Designing a minibinder against an Acidovorax thioesterase

Let us begin with an aspartate. It sits on a helix of our target, a thioesterase from Acidovorax, and brings a negative charge to a site that also takes in a largely nonpolar strand and a loop bearing a histidine. Every structure we discuss is predicted, and every binding outcome is inferred from those predictions, with nothing measured.

Here is the target: MTTTSTILRFVAEASADSPGGRVAAGTVMKWIDEAAAVVAHQWAKSPCVAASFGKIRFAHPVVAGALVEVEARLAYTGTTSMNIFIEVRSGPQISEAYQEVTHCVAVFVSPDKHGTPRPVDTWTPETPGDMALAQLVRNQIEAGRPTH

And here is our starting binder, 81 residues long: DFTVDVVLFFAWRLMENFGLPFTPELRKMLRKILEEAKEGKTTFEETIEKIRSLLKKFLKGVEYSEEALEFIIRILAENIQ

Folding the sequences together gives this model.
């Protein structure tokens, strides 16, 4: 059975890179990449790398000690690409009230040793929710492409 | 800078994928190139050339695919600009 999504759950740790008790944005990006890489690897069955990340805007910071949830979902596939939607949420450890931290779109590929991306299996959305996600992500990726 | 840190993270993961070294010195010099590019001080082509020159300097004596190197360079430049 091939999984098209994953959720990473953990407590945000304080570190030297978290002045003022807020987790650095670069650390959040590492979490996003890790969650997306899991989905990409599960689908492609081969080593994968991010080819792009969409713009990231933080709605809320992550505070050290907060419970964090990073959800990645495969939205649609191209011939050689996996287009993944990532959501980051956080909240107090004693509460189930998560707030959105950020979301983004990532494009993952599985290149061979020469940097040529390998073909990937086609993802076929199964639910109305899958179809809506695919369209949303497709629109974002296509809107970001140069017209020439 | 957050965008620069993201692209530096990309650089590390890309180099690792192709078995290429990514030293702290290379990361430091690459950061400077990426900062200039993000601030608009270099064009896309200038950024490509600066990254290429830097990587080839650090990869002296290391076997690598020219195509893989160009793939890495393109990803970095596209994501910073």
């Amino acid at each position: 059975m091939t999984t098209t999504s994953t959720i990473l759950r953990f407590v945000a740790e304080a570190s030297a890179d978290s002045p003022g008790g807020r987790v650095a944005a670069g650390t959040v990006m590492k979490w996003i990449d890790e969650a997306a890489a899991v989905v990409a690897h599960q689908w492609a069955k081969s080593p994968c790398v991010a080819a792009s990340f969409g713009k990231i805007r933080f709605a809320h910071p992550v505070v050290a000690g907060a419970l964090v949830e990073v959800e990645a979902r495969l939205a649609y596939t191209g011939t050689t690409s996996m287009n993944i939607f990532i959501e980051v949420r956080s909240g107090p450890q004693i509460s189930e009230a998560y707030q959105e931290v950020t979301h983004c779109v990532a494009v993952f590929v599985s290149p061979d040793k020469h940097g040529t991306p390998r073909p990937v299996d086609t993802w076929t959305p199964e639910t109305p929710g899958d179809m809506a996600l695919a369209q949303l992500v497709r629109n974002q990726i296509e809107a970001g492409r140069p017209t020439h | 800078d957050f965008t620069v840190d993201v692209v530096l993270f990309f650089a590390w993961r890309l180099m690792e994928n192709f078995g290429l070294p990514f030293t702290p010195e290379l990361r430091k010099m690459l950061r400077k190139i990426l900062e200039e590019a993000k601030e608009g001080k270099t064009t896309f082509e200038e950024t490509i050339e600066k990254i290429r020159s830097l990587l080839k300097k650090f990869l002296k004596g290391v076997e690598y695919s020219e195509e893989a190197l160009e793939f890495i360079i393109r990803i970095l430049a596209e994501n910073i600009q």

The binder's first helix makes most of the contacts. Its Phe9 and Arg13 meet that aspartate, the target's Asp33, while its Phe10, Leu14 and Asn17 lie along the target strand from Val49 to Phe53. Its fourth helix reaches both this strand and the loop around target His114. Each mutant is made from, and compared with, the best design so far, which we call the parent.

Mutant 1. Together, E67G and F71W likely disfavor complex formation, so we keep the parent. In the fourth helix, the tryptophan retains the phenylalanine's contacts, reaches target Val109 and hydrogen bonds to the backbone of target Gly115. The glycine, however, only grazes target His114, where glutamate rested. Glycine may loosen the helix, or the larger ring may fit poorly; we cannot separate the two.

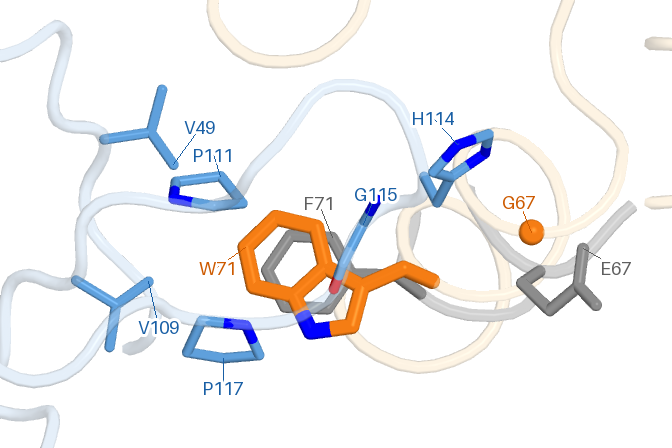
E67G and F71W, with old side chains in gray and new in orange, near target Val109, His114 and Gly115 in blue. Here and below, any dashes link polar atoms that lie close in one sampled model; the description keeps to bonds found in a majority of the models.

Mutant 2. The predicted outcome of F9Y is a much more stable complex, and this becomes the parent. The ring, on the first helix, still lies against target Lys30 and Asp33, but its new hydroxyl hydrogen bonds to Asp33. A carboxylate is an excellent acceptor, so the gain plausibly comes from giving it a partner without sacrificing any packing.

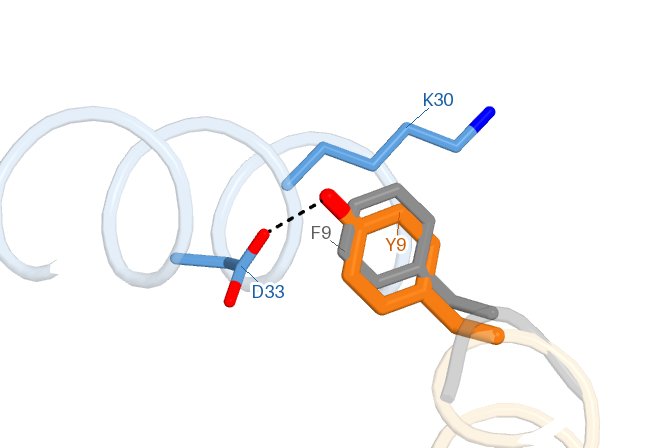
F9Y beside target Lys30 and Asp33.

Mutant 3. After T3E and N17F, the binder is expected to gain affinity over the parent, and we carry both forward. Near the start of the first helix, Glu3 forms a salt bridge with target Lys55, where threonine had no lasting contact. Farther along, binder Asn17 touched only target Val49, whereas Phe17 covers target Pro47, Cys48, Val49 and Pro111, a nonpolar patch suited to a ring. Either replacement, or both, could be responsible.

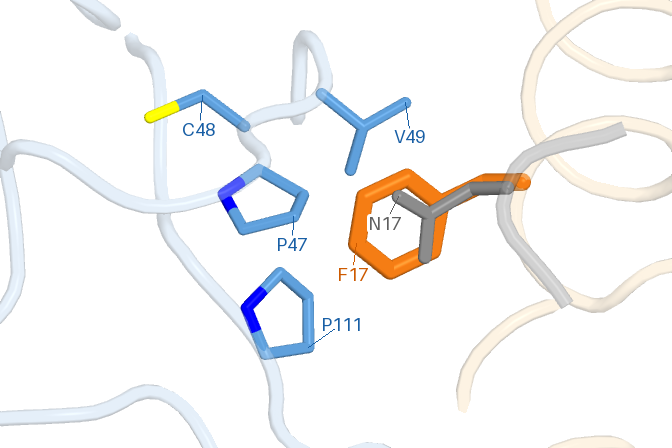
N17F beside target Pro47, Cys48, Val49 and Pro111.

Mutant 4. What S65T and A68N produce is much weaker predicted binding, and the parent stays. Binder Ser65, in a loop, and Ala68, in the fourth helix, both hydrogen bonded to target His114, the latter backbone to backbone. Now the threonine makes no stable contact, and the asparagine bonds to the backbone of target Lys113 and Gly115 instead. The pair seems to hold this target loop in a less favorable arrangement.

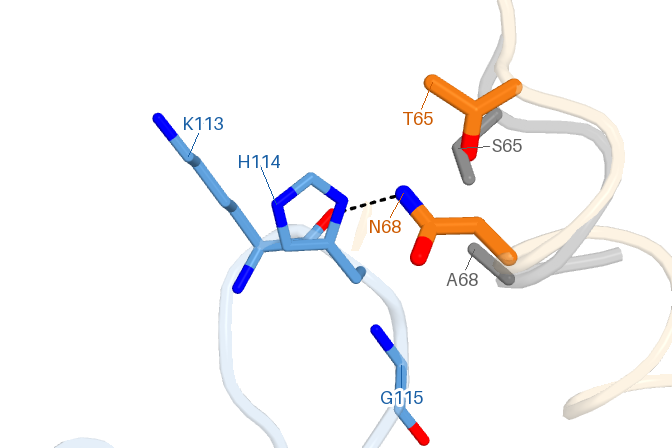
S65T and A68N near target Lys113, His114 and Gly115.

Mutant 5. F17W likely disfavors complex formation, and strongly, so we keep phenylalanine. Tryptophan touches the same four target residues, while elsewhere binder Ser65 loses its hydrogen bond to target His114. Perhaps the larger ring is too bulky for the patch, but the contacts alone do not explain so large a loss.

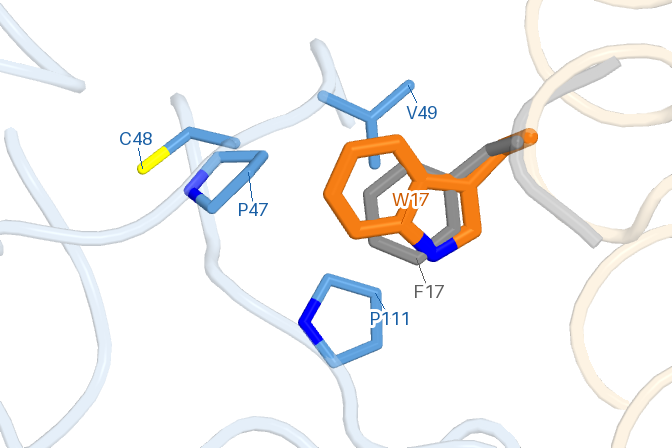
F17W beside target Pro47, Cys48, Val49 and Pro111.

Mutant 6. The computed outcome of Y9K with F18D is a greatly destabilized complex, and we keep neither. In the parent, Tyr9 bonds to target Asp33, and Phe18, also on the first helix, rests against target Pro111, Lys113 and Gly115. The mutant cannot be placed reliably, so we have no new contacts to read. Lysine might seem a natural partner for aspartate, but losing two packed rings probably outweighs any attraction.

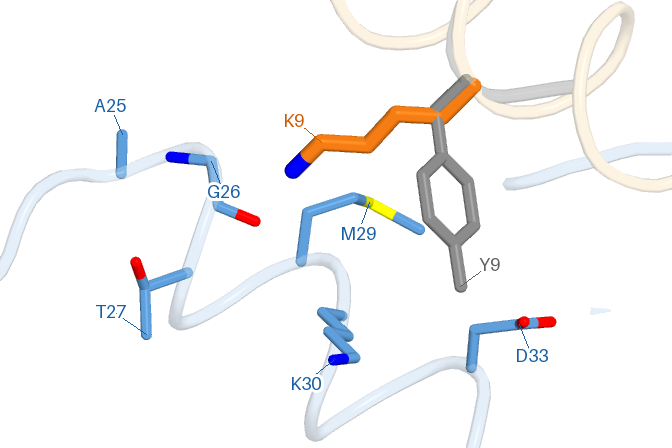
Y9K, laid onto the parent's pose, near target Met29, Lys30 and Asp33.

Mutant 7. After F10L, the binder shows a predicted gain in affinity, giving us a new parent. Phenylalanine lay against target Ser52 and Phe53; leucine sits on target Ala50 and Ala51 instead. Meanwhile binder Val6 and Tyr9 both pick up target Phe53, which suggests that the smaller side chain lets the first helix settle against the strand. The bond from binder Ser65 to target His114 disappears here too, so it appears dispensable.

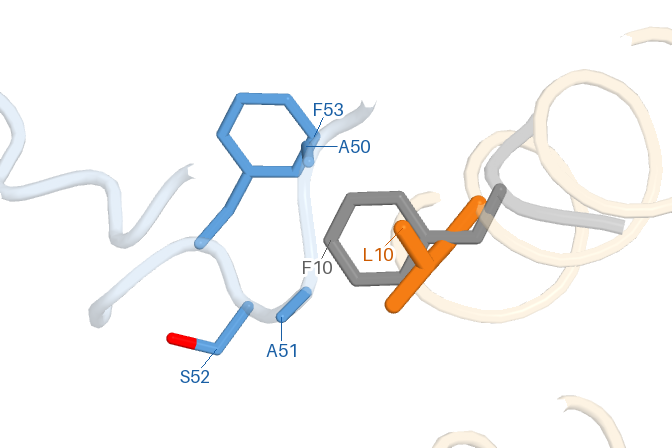
F10L along target Ala50, Ala51, Ser52 and Phe53.

Mutant 8. What Y9E and F18L produce is far weaker modelled binding, and we set them aside. The parent's Tyr9 touches target Met29, Lys30, Asp33 and Phe53, but for this mutant no trustworthy arrangement emerges. Glutamate would put one negative charge beside another at target Asp33, and leucine may cover the loop around target Pro111 less well than a ring. Both could contribute.

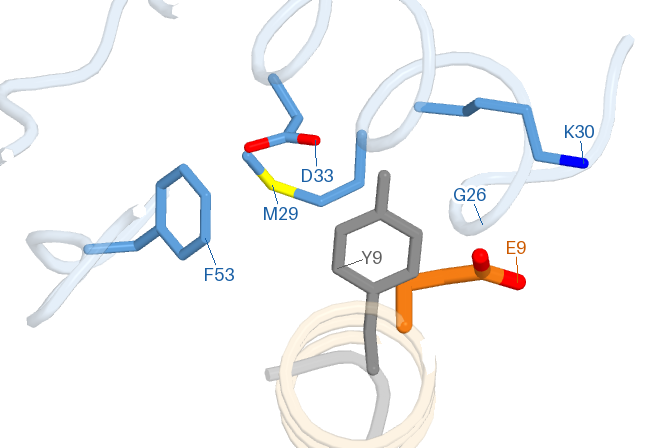
Y9E near target Met29, Lys30, Asp33 and Phe53.

Mutant 9. N79F likely disfavors complex formation by a wide margin, so the parent stands. On the fourth helix, Asn79 hydrogen bonds to the backbone of target Ala51. Phenylalanine touches target Ser52 and Phe53 but cannot make that bond, and binder Phe2 comes away from target Ala25, Ile56 and Phe58. Even a nonpolar strand has a polar backbone, and pairing with it seems to help position the binder.

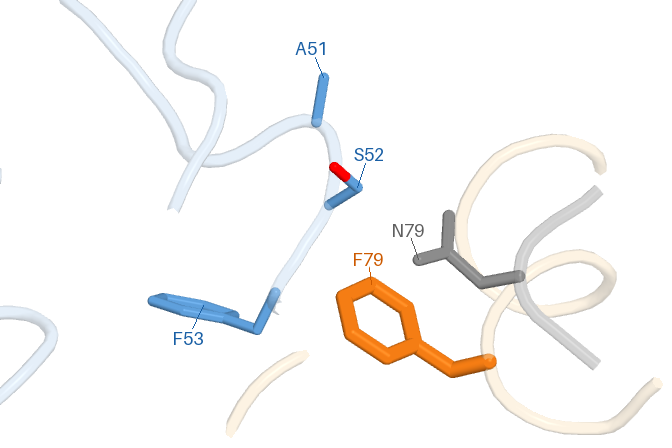
N79F beside target Ala51, Ser52 and Phe53.

Mutant 10. The predicted outcome of E67Q with N79V is a far less stable complex, and neither goes forward. Glutamine rests on target His114 as glutamate did, but valine loses hold of the strand. The binder shifts, and its Phe2 again loses the same three partners. The resemblance to the previous mutant points toward the missing asparagine, although this pair does not isolate it.

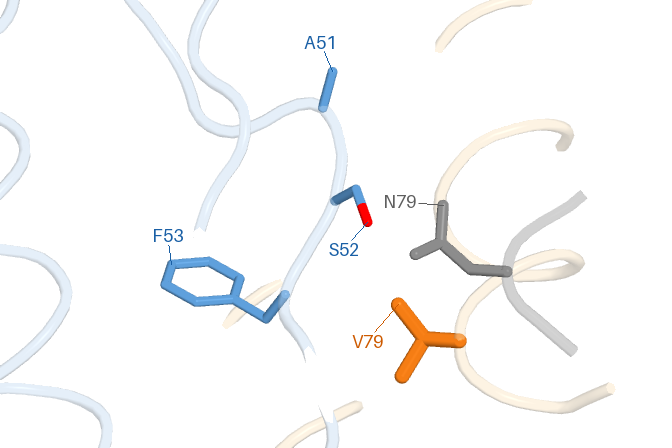
N79V near target Ala51, Ser52 and Phe53.

Mutant 11. After F44M, we expect roughly the same affinity as the parent, which we retain. Phe44, on the binder's third helix, touches target His148, while methionine finds no consistent partner. That contact, at the very end of the target chain, apparently contributes little.

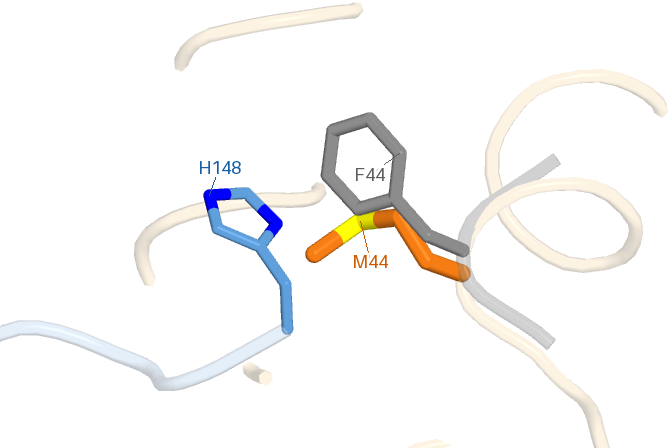
F44M near target His148.

Mutant 12. What E67I produces is essentially unaltered predicted binding, so glutamate stays. Isoleucine keeps the contact with target His114 and adds target Gly115. Around it, binder Ser65 regains a hold on this loop while binder Ala68 and Phe71 each give up some packing there, and the changes may simply cancel.

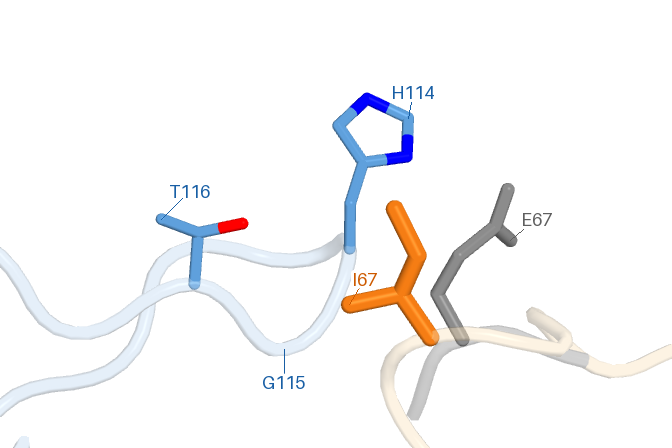
E67I beside target His114, Gly115 and Thr116.

Mutant 13. F44P likely leaves complex formation about as it is, and we do not adopt it. Once more the contact with target His148 goes without evident cost. Proline often disturbs a helix, but any such disturbance fails to show in this outcome.

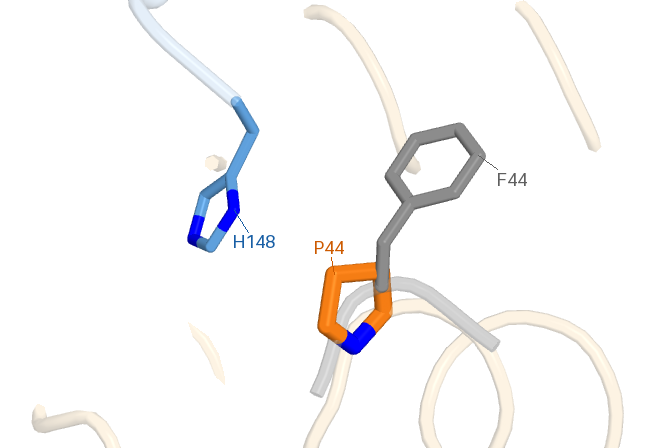
F44P near target His148.

Mutant 14. The modelled outcome of A68S is a complex of much the same stability, so alanine remains. Serine loses the packing against target His114 but preserves the backbone-to-backbone hydrogen bond. Recall that mutant 4 lost this bond and fared far worse, which hints that the bond matters more than the packing.

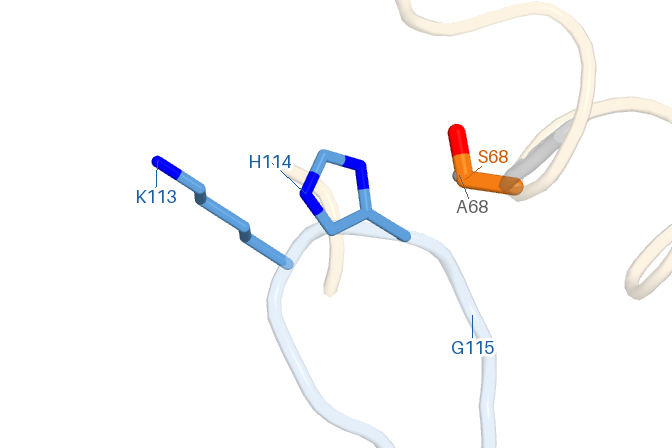
A68S beside target Lys113, His114 and Gly115.

Mutant 15. After I75L, the binder's computed affinity is about level with the parent's, and we keep isoleucine. Both side chains reach from the fourth helix to target Ala51, and binder Leu10 now also touches target Phe53. This spot seems to accept either shape of aliphatic side chain.

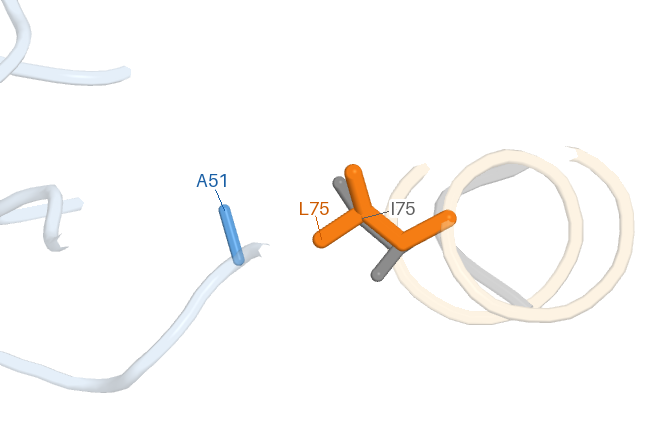
I75L beside target Ala51.

Mutant 16. What E67T produces is no clear change in predicted binding, and the parent is unchanged. Threonine trades glutamate's packing against target His114 for a hydrogen bond to that residue's backbone. With charged, nonpolar and polar side chains faring alike, binder position 67 looks permissive.

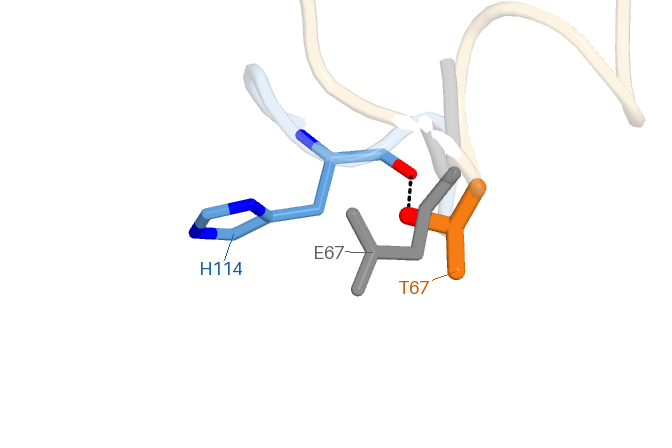
E67T beside target His114.

Mutant 17. L14K likely disfavors complex formation severely, so leucine stays. In the parent, Leu14 sits against target Val49; with lysine there, the binder has no dependable placement. The probable reason is the cost of taking a charge out of water and pressing it against a nonpolar surface.

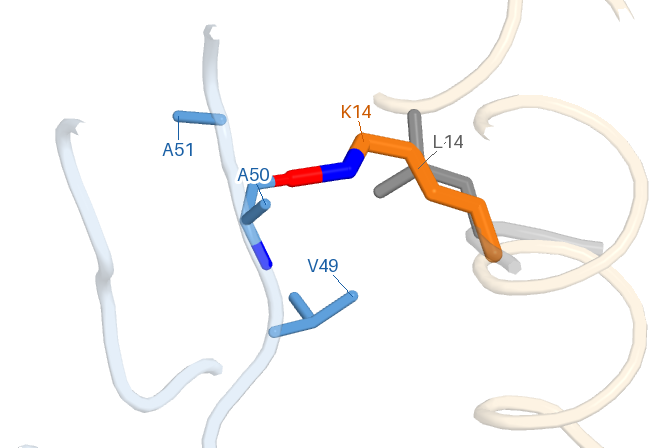
L14K near target Val49, Ala50 and Ala51.

Mutant 18. The computed outcome of F71R is a complex about as stable as before, and we keep the parent. Arginine gives up target Pro111, keeps target Gly115 and Pro117, and adds target Thr116 and a hydrogen bond to the glycine's backbone. Here a charge is tolerated, perhaps because the long side chain can still pack while its tip finds a polar partner.

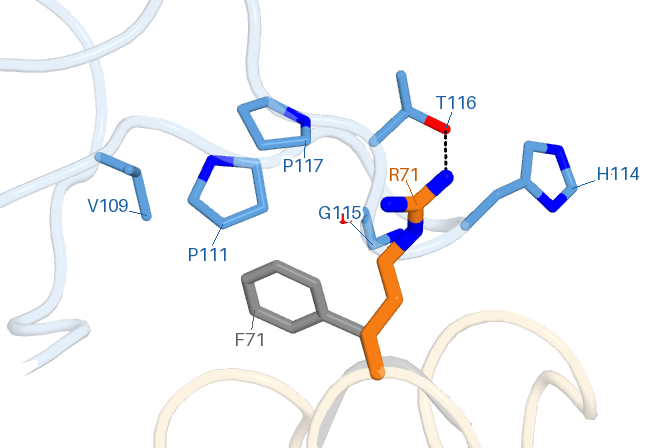
F71R near target Pro111, Gly115, Thr116 and Pro117.

Mutant 19. After L14D and F17I, the binder is predicted to suffer a large loss in affinity, and neither is kept. The parent's Leu14 and Phe17 both cover target Val49, whereas the mutant yields no reliable model of the complex. Aspartate brings a charge to the spot where lysine fared badly, and isoleucine may cover less of the patch than the ring did, but we cannot apportion the loss.

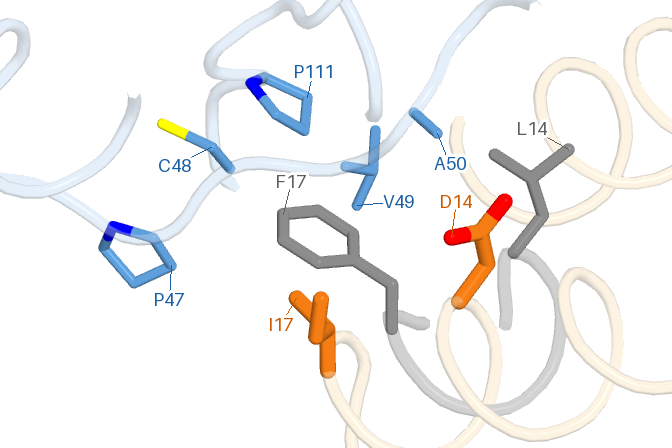
L14D and F17I near target Pro47, Cys48, Val49, Ala50 and Pro111.

Our best design, then, is mutant 7, which carries T3E, F9Y, F10L and N17F. It is predicted to bind far better than the starting binder, and its interface is modelled with confidence.

Here is its sequence: DFEVDVVLYLAWRLMEFFGLPFTPELRKMLRKILEEAKEGKTTFEETIEKIRSLLKKFLKGVEYSEEALEFIIRILAENIQ

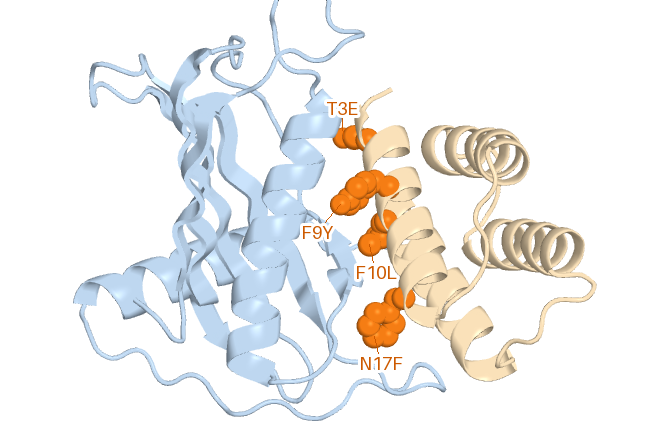
The whole final complex, with the target in pale blue, the binder in pale orange and the side chains that differ from the start as orange spheres.

So what does this target want? On the binder's first helix, the predictions favor a tyrosine at position 9 that both packs and hydrogen bonds to target Asp33. Along the target strand they favor nonpolar side chains of suitable size: leucine at binder positions 10 and 14, and phenylalanine over tryptophan at 17. The favored design also has salt bridges from its Glu3 and Arg13 to target Lys55 and Asp33, and packing from its Phe2, Val6 and Phe18, though none of these is tested alone.

On the fourth helix, the predictions favor hydrogen bonds to the target's backbone, with an asparagine at 79 for target Ala51 and a small residue at 68 that preserves the bond to target His114. They allow some latitude at binder positions 44, 67, 71 and 75. And they advise against a charge at 14, extra bulk at 17, a nonpolar residue at 79, and giving up the rings at 9 and 18 together.